# Side chain by side chain: a minibinder for a four-helix bundle

A phenylalanine sits on one helix of our target, a four-helix bundle protein from the Patescibacteria group. Valine and isoleucine join it in a greasy patch, with serines and charged residues nearby. We compare variants of an 84-residue minibinder against this surface, making each from the running best. Nothing here is measured in a lab: structures and binding outcomes alike are computed.

Target sequence: MNKYRGTEKDIHTRIYKFVISCFRDVVKKIPKTTENIPIISQVSSSLTSIGANDQEADATTSKKDFIAKYSIVRKETKETKYWLSFIRDTLLVEEKIVEPYIQECQEILMIVSKIIENTRF

Starting binder sequence: MSKSLYMKIKWFLFFYFFNDEGPDEDDLKKFDKWVDEQSGVDDNDTDEEAKEKIFKVLKKLSKKYGVTEDEFEALKLALDTLMS

Modelled complex:
């Protein structure tokens, strides 16, 4: 575990589970039309960036580099929330399916933001 | 090509083409290995070399899953945008 990440093993596992299940339950259900492929690719990109940059943060050796990686996680979590909201609001996937993932995305955003703040401290 | 960009591309391909069943870690690992074997992307590739290798994988997947010509072109453009 990277020393600048703290001891919150649950957040790493929580992020990974969120990314996998969000792909399975929301992104995969977006109708695969030519009009929707750009949406699928954009939300796929932001969703995987959360997981990839969280994992890269474990490889950092300085506080500055850890904060840089987690700032990307925060940014991509915000973008993922946007795309999930767009998917819900355009009815590409049923609201009852998407809404729990919007909520979890917001919770992850708050935790990541707190980790960045605490690492600066 | 950065490792994180290549990972994003592999995850996009996996979830776009994977069957209806919820994927598990074993499915992702098998697909990840398969893409690496089919593409031959390595650390010494230029960005353009890696891109061409990835397009070849996209073509193989598109033929396997019977995507339309229009869908293939949309996927190619989406991947090109991700790699830009």
């Amino acid at each position: 575990m990277n020393k600048y990440r703290g001891t919150e093993k649950d957040i790493h596992t929580r992020i990974y589970k969120f990314v996998i299940s969000c792909f399975r339950d929301v992104v995969k259900k977006i109708p695969k039309t030519t009009e929707n492929i750009p949406i699928i690719s954009q939300v796929s990109s932001s969703l995987t960036s959360i997981g990839a940059n969280d994992q890269e943060a474990d490889a950092t050796t300085s506080k500055k580099d850890f904060i840089a990686k987690y700032s990307i996680v925060r940014k991509e979590t915000k973008e993922t929330k946007y795309w999930l909201s767009f998917i819900r609001d355009t009815l590409l996937v049923e609201e009852k399916i998407v809404e729990p993932y919007i909520q979890e995305c917001q919770e992850i955003l708050m935790i990541v933001s707190k980790i960045i703040e605490n690492t600066r401290f | 090509m950065s490792k994180s960009l290549y990972m994003k591309i592999k995850w996009f391909l996996f979830f776009y083409f994977f069957n209806d069943e919820g994927p598990d870690e074993d499915d992702l690992k098998k697909f990840d290995k398969w893409v690496d074997e089919q593409s031959g992307v390595d650390d010494n590739d230029t960005d353009e070399e890696a891109k061409e290798k990835i397009f070849k994988v996209l073509k193989k997947l598109s033929k396997k899953y019977g995507v339309t010509e229009d869908e293939f072109e949309a996927l190619k453009l989406a991947l090109d945008t991700l790699m830009s």

In the starting model, the binder's first helix lies against the target's Phe23 and its surroundings, with further contacts from a loop and helices 2 and 4. Both chains have a Tyr16, so watch which is meant.

Round 1. We begin with p.Trp11Ile + p.Asp20Gln. The binder's Trp11, in helix 1, rests against target Tyr16, Val19, Ile20, Phe23 and Thr48, while its loop residue Asp20 just grazes target Lys28. Here's the takeaway: predicted binding deteriorates, and we keep the starting design. The variant cannot be placed reliably on the target. Losing the broad tryptophan ring is the likelier cause, though the pairing leaves that open.

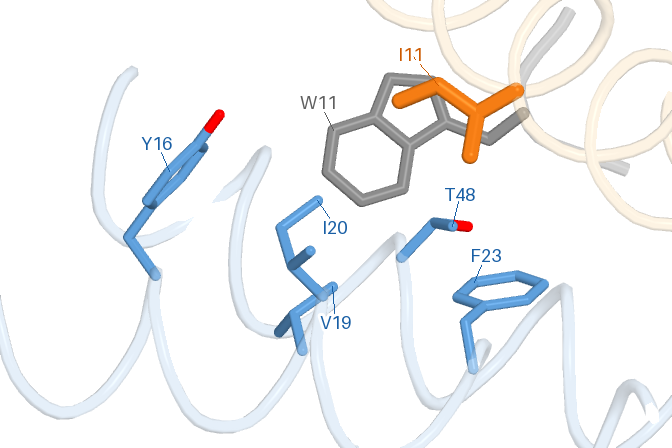
The p.Trp11Ile site, with the old side chain in gray, the new one in orange, and target Tyr16, Val19, Ile20, Phe23 and Thr48 in blue. In every panel, a dashed line is a polar contact in that particular model; the text counts only contacts that most of the models share.

Round 2. Next is p.Lys8Leu + p.Trp11Ala, both in helix 1. Binder Lys8 hydrogen-bonds to target Ser49, and Trp11 covers the greasy patch. Predicted affinity for the target: much worse. Again no trustworthy pose emerges, and the starting design stays. Leucine's side chain cannot hydrogen-bond and alanine fills little of a tryptophan's space, so either loss could be responsible.

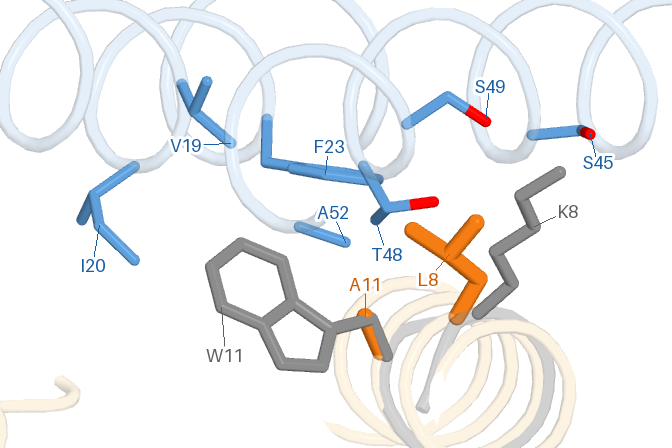
The p.Lys8Leu + p.Trp11Ala variant laid onto the earlier pose, near target Val19, Ile20, Phe23, Thr48 and Ser49.

Round 3. The substitution p.Tyr16Phe removes a hydroxyl from helix 1. The binder's tyrosine touches target Lys32, Ile37 and Ile40, with a backbone-mediated hydrogen bond to Lys32. The change appears highly detrimental to predicted binding and is dropped. Without a dependable pose we have no new contacts to read, but this position may need a polar tip near the target's lysine.

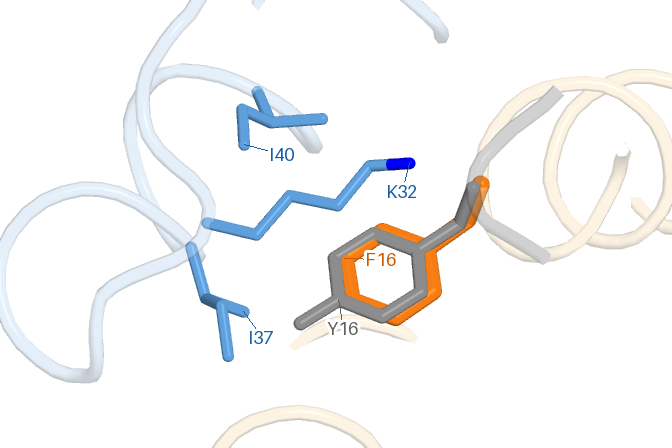
Binder p.Tyr16Phe beside target Lys32, Ile37 and Ile40.

Round 4. With p.Phe15Leu, a helix 1 ring lying against target Ile20 and Phe23 becomes a smaller, branched side chain. Taken alone, this variant is predicted to bind far more tightly, and it becomes the running best. Leu15 keeps both partners and adds target Val19, and the pose shifts. Binder Lys8 gains a hydrogen bond to target Ser45, binder Trp11 trades target Ile20 and Phe23 for Gly51 and Ala52, and binder Phe12 leaves target Ser41. Leucine probably fits the patch better, letting the helix settle differently.

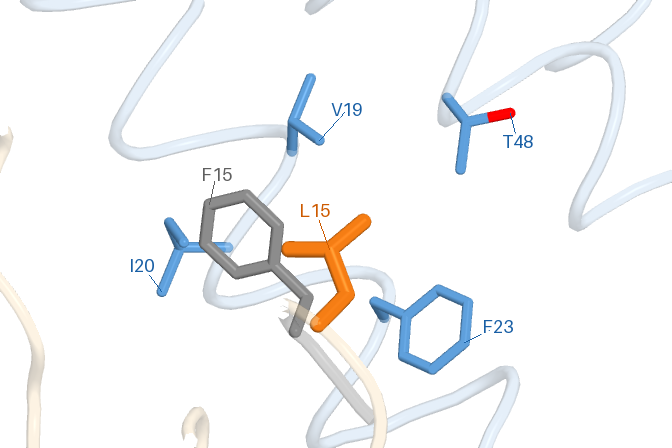
The p.Phe15Leu site with target Val19, Ile20, Phe23 and Thr48, the earlier binder laid onto the variant's pose.

Round 5. In helix 4, p.Ala78Thr replaces an alanine that has a backbone hydrogen bond with target Ser41. If you make this substitution, predicted binding stays about where it was, so Ala78 remains. Threonine leans on Ser41, but the backbone bonds to that serine from binder positions 78 and 82 disappear. The gain and losses may roughly cancel.

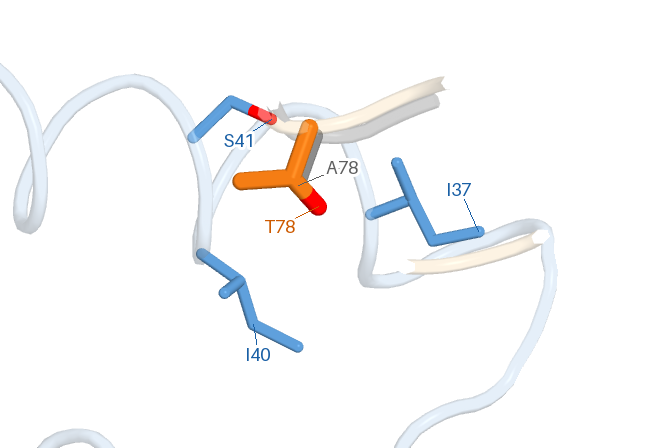
Binder p.Ala78Thr beside target Ile37, Ile40 and Ser41.

Round 6. In helix 2, p.Glu25Ile replaces a glutamate that hydrogen-bonds to target His12 and rests against both it and target Tyr16. The takeaway: modelled binding deteriorates sharply, and Glu25 stays. Isoleucine still touches the tyrosine but loses the histidine, while binder Met7 picks up target Ala52. This edge of the site seems to want a polar partner for His12.

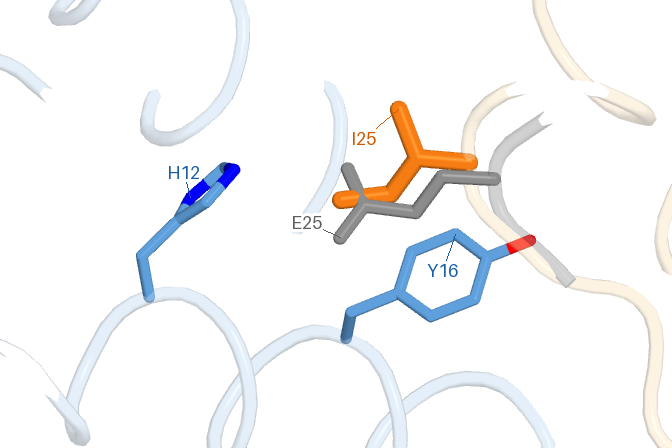
Binder p.Glu25Ile beside target His12 and Tyr16.

Round 7. The loop substitution p.Asp24Tyr changes a residue linked to target Tyr16 by a backbone hydrogen bond. Computed affinity: greatly worsened, so Asp24 is retained. The new tyrosine preserves that bond, but neighboring binder Pro23 loses its own to the same partner. Elsewhere, binder Met7 meets target Ala52 and binder Glu71 forms a salt bridge with target Lys32. These contacts hardly explain so large a drop. Aspartate often caps the start of a helix, and it may steady helix 2 here.

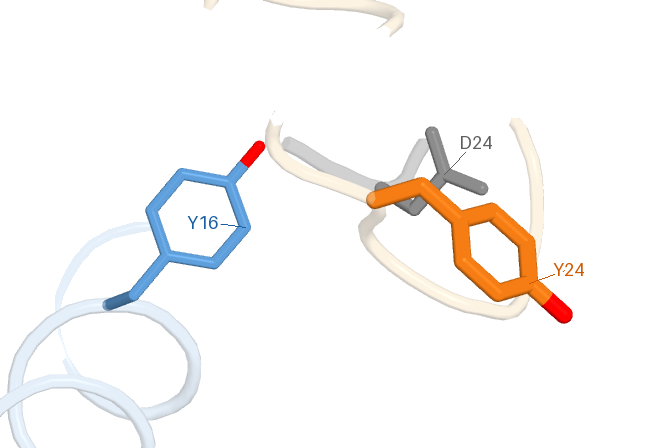
Binder p.Asp24Tyr beside target Tyr16.

Round 8. Now comes p.Leu15Ile + p.Glu25Tyr. Binder Leu15 nestles against target Val19, Ile20 and Phe23, and binder Glu25 hydrogen-bonds to target His12. The pair appears strongly detrimental to predicted binding and is set aside. Ile15 no longer reaches Val19, and Tyr25 touches target His12, Tyr16 and Gln55 without the hydrogen bond. Among other losses, binder Lys8 gives up its bond to target Ser49. Altered branching at 15, the missing carboxylate at 25, or both could be to blame.

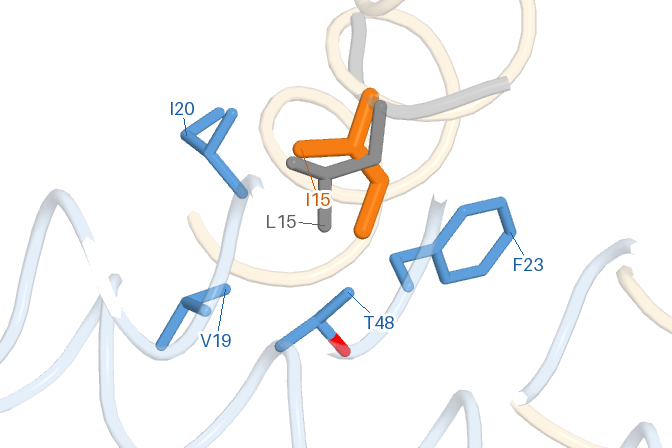
Binder p.Leu15Ile among target Val19, Ile20, Phe23 and Thr48.

Round 9. With p.Leu15Met, an unbranched chain replaces the leucine facing target Val19, Ile20 and Phe23. On its own, this variant is expected to bind less tightly than the running best, so leucine stays. Methionine keeps those partners, reaches target Thr48 and adds a backbone hydrogen bond with target Arg24. The contacts alone don't account for the decline; perhaps the flexible chain costs more to hold still.

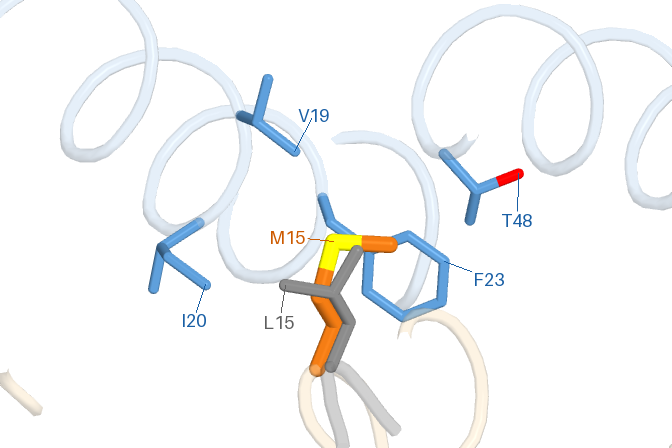
Binder p.Leu15Met among target Val19, Ile20, Phe23 and Thr48.

Round 10. The substitution p.Lys8Ala shortens the helix 1 lysine, which now hydrogen-bonds to target Ser45 and Ser49. If you make it, predicted binding falls steeply, and so we keep Lys8. Alanine only brushes target Thr48. The serines' hydroxyls probably reward a long side chain that can donate hydrogen bonds.

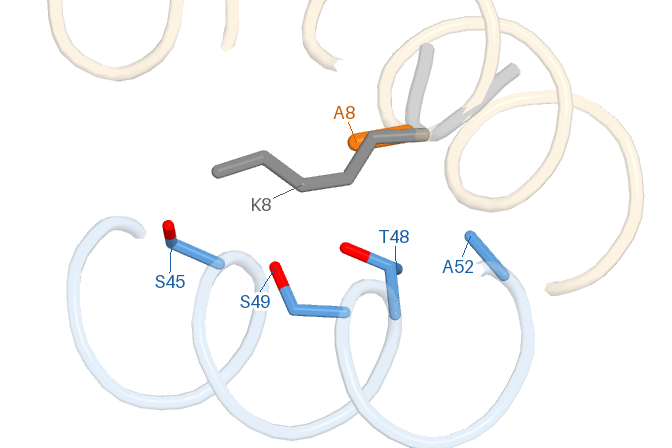
Binder p.Lys8Ala facing target Ser45, Thr48, Ser49 and Ala52.

Round 11. With p.Glu25Gln, the binder residue against target His12 and Tyr16 keeps its size but loses its charge. Here's the takeaway: computed binding deteriorates, and glutamate remains. Glutamine still hydrogen-bonds to His12 and touches Tyr16, but sits less snugly against the histidine. Binder Asp20 also loses its salt bridge with target Lys28, while backbone bonds to target Arg24 appear. The penalty is milder than isoleucine's, suggesting that hydrogen bonding and charge both matter.

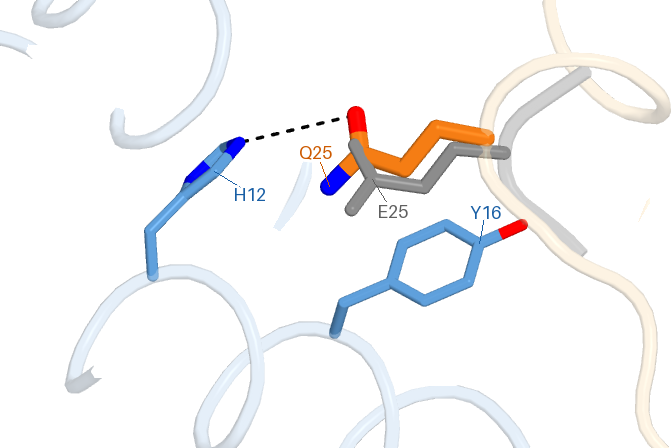
Binder p.Glu25Gln beside target His12 and Tyr16.

Round 12. Back in helix 4, p.Ala78Val enlarges the alanine that shares a backbone hydrogen bond with target Ser41. It appears beneficial to predicted binding and joins Leu15 in the running best. Valine keeps that bond and tucks against target Ile37, Ile40 and Ser41, although binder Lys8 and Leu82 lose their bonds to target Ser49 and Ser41, respectively. Threonine has nearly the same shape, so valine's advantage likely comes from offering the isoleucines a methyl in place of a hydroxyl.

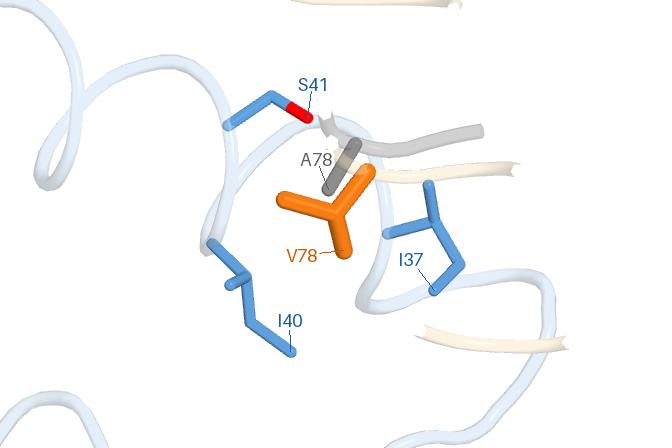
Binder p.Ala78Val beside target Ile37, Ile40 and Ser41.

Round 13. The pair p.Glu71Ile + p.Leu77Met alters helix 4 residues that touch target Lys32 and Ile37, respectively. By prediction, this variant may well bind about as tightly as the running best, which stays unchanged. Each new side chain keeps its predecessor's partner, while binder Tyr16 loses its hydrogen bond to Lys32. Both positions seem tolerant, though opposing effects could be hidden.

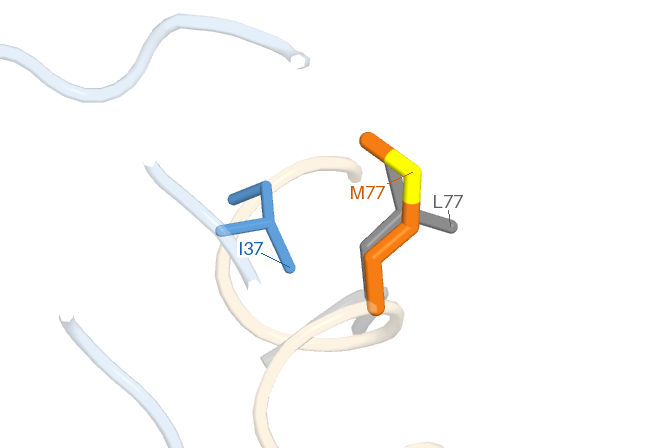
Binder p.Leu77Met beside target Ile37.

Round 14. With p.Leu75Val, we trim a helix 4 leucine that only skims target Lys32. Make this change and modelled binding essentially stays put, so Leu75 is kept. Valine meets Lys32 more fully and binder Leu82 reaches target Ser44, but Lys32 loses its hydrogen bond with binder Tyr16 and its contact with binder Glu71. It looks like an even trade.

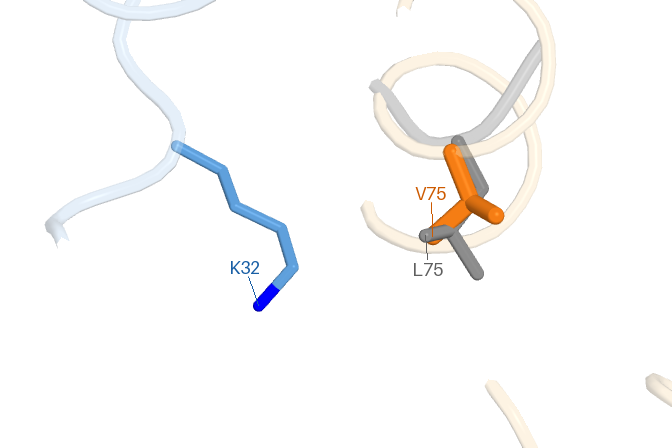
Binder p.Leu75Val beside target Lys32.

Round 15. In helix 1, p.Tyr16Glu replaces a tyrosine that now lies against target Phe23, Lys28 and Lys32, with a hydrogen bond to Lys32 and a backbone one to Lys28. The takeaway: predicted binding holds about steady, and tyrosine stays. Glutamate retains the Phe23 contact and the backbone bond, and forms a salt bridge with Lys32, as does binder Glu71. Charge pairing may compensate for the lost ring. That fits a need for a polar tip, although phenylalanine was tried before the pose shifted.

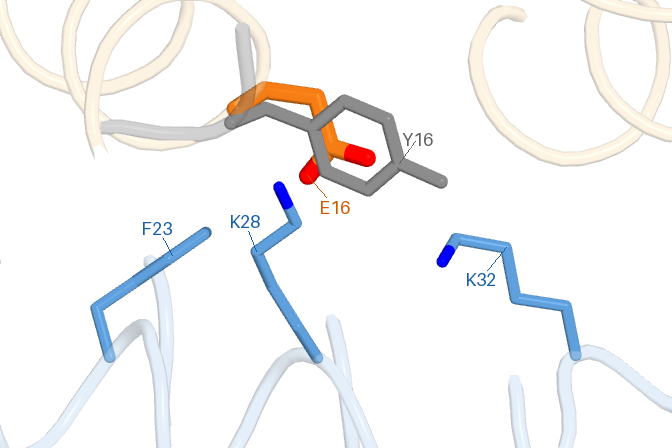
Binder p.Tyr16Glu among target Phe23, Lys28 and Lys32.

Round 16. Next is p.Thr81His, at a helix 4 threonine resting on target Ser41. Expected affinity: roughly maintained, and the substitution is not carried forward. Histidine reaches target Pro38 and hydrogen-bonds to Ser41, and binder Leu82 regains its backbone bond to that serine. The new bonds may only repay the cost of pulling polar groups out of water.

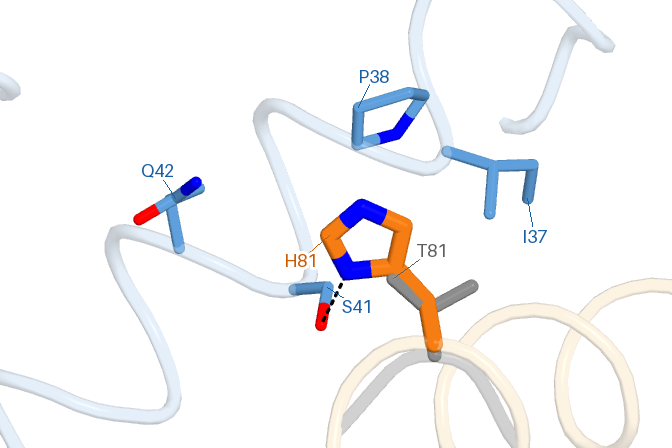
Binder p.Thr81His near target Ile37, Pro38, Ser41 and Gln42.

Round 17. In p.Thr81Leu + p.Leu82Met, the outgoing helix 4 residues touch target Ser41 and Ser45, respectively. The pair appears beneficial to computed binding and enters the running best. Leu81 covers target Ile37, Pro38 and Ser41, while Met82 lies along target Ser41, Ser44 and Ser45, with a backbone hydrogen bond to Ser41. Broader packing is a plausible reason, but neither substitution can take the credit alone.

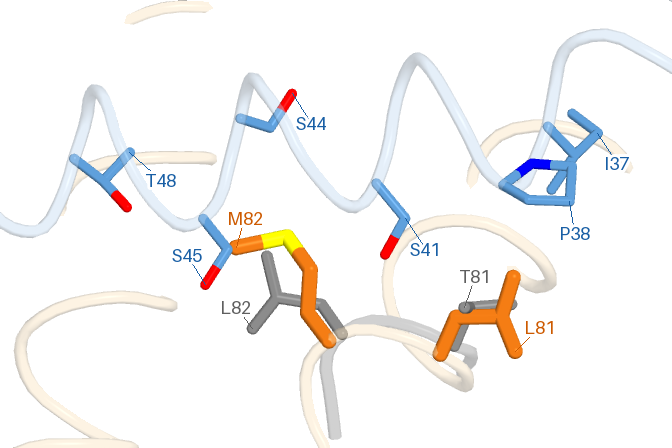
Binder p.Thr81Leu + p.Leu82Met along target Ile37, Pro38, Ser41, Ser44, Ser45 and Thr48.

The best design overall carries p.Phe15Leu + p.Ala78Val + p.Thr81Leu + p.Leu82Met. It is predicted to bind far better than the start, and its interface is modelled with confidence.

Final binder sequence: MSKSLYMKIKWFLFLYFFNDEGPDEDDLKKFDKWVDEQSGVDDNDTDEEAKEKIFKVLKKLSKKYGVTEDEFEALKLVLDLMMS

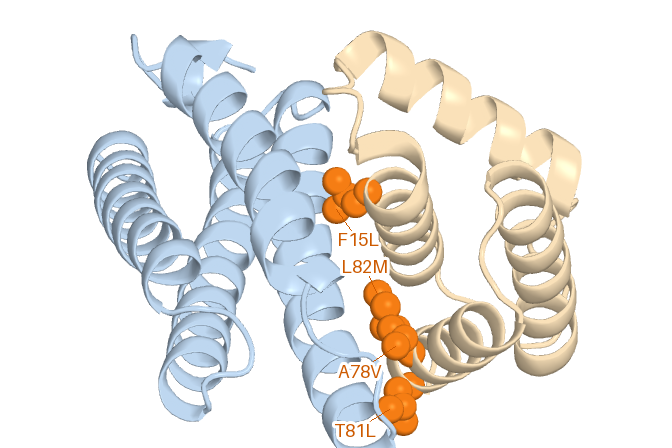
The whole final complex, with the target in pale blue, the binder in pale orange, and side chains that differ from the start as orange spheres.

So what does this target want? On binder helix 1, the predictions favor leucine at 15 against target Val19, Ile20 and Phe23, and lysine at 8 reaching target Ser45. Tryptophan at 11 spans the surface from target Tyr16 to Gln55 and looks worth keeping, though it was only replaced alongside other changes. Position 16 accepts tyrosine or glutamate, each offering a polar group to target Lys32.

Beyond that helix, the predictions favor aspartate at binder position 24 and glutamate at 25, the latter paired with target His12. On helix 4 they prefer nonpolar side chains: valine at 78 against target Ile37 and Ile40, and leucine with methionine at 81 and 82 around target Ser41. Binder positions 71, 75 and 77 seem more forgiving.

The models argue against phenylalanine or methionine at binder position 15, alanine at 8, tyrosine at 24, uncharged residues at 25 and, at least in the starting pose, phenylalanine at 16. They also caution against chasing contacts for their own sake, since a side chain can touch more of this target and still be predicted to bind it less well.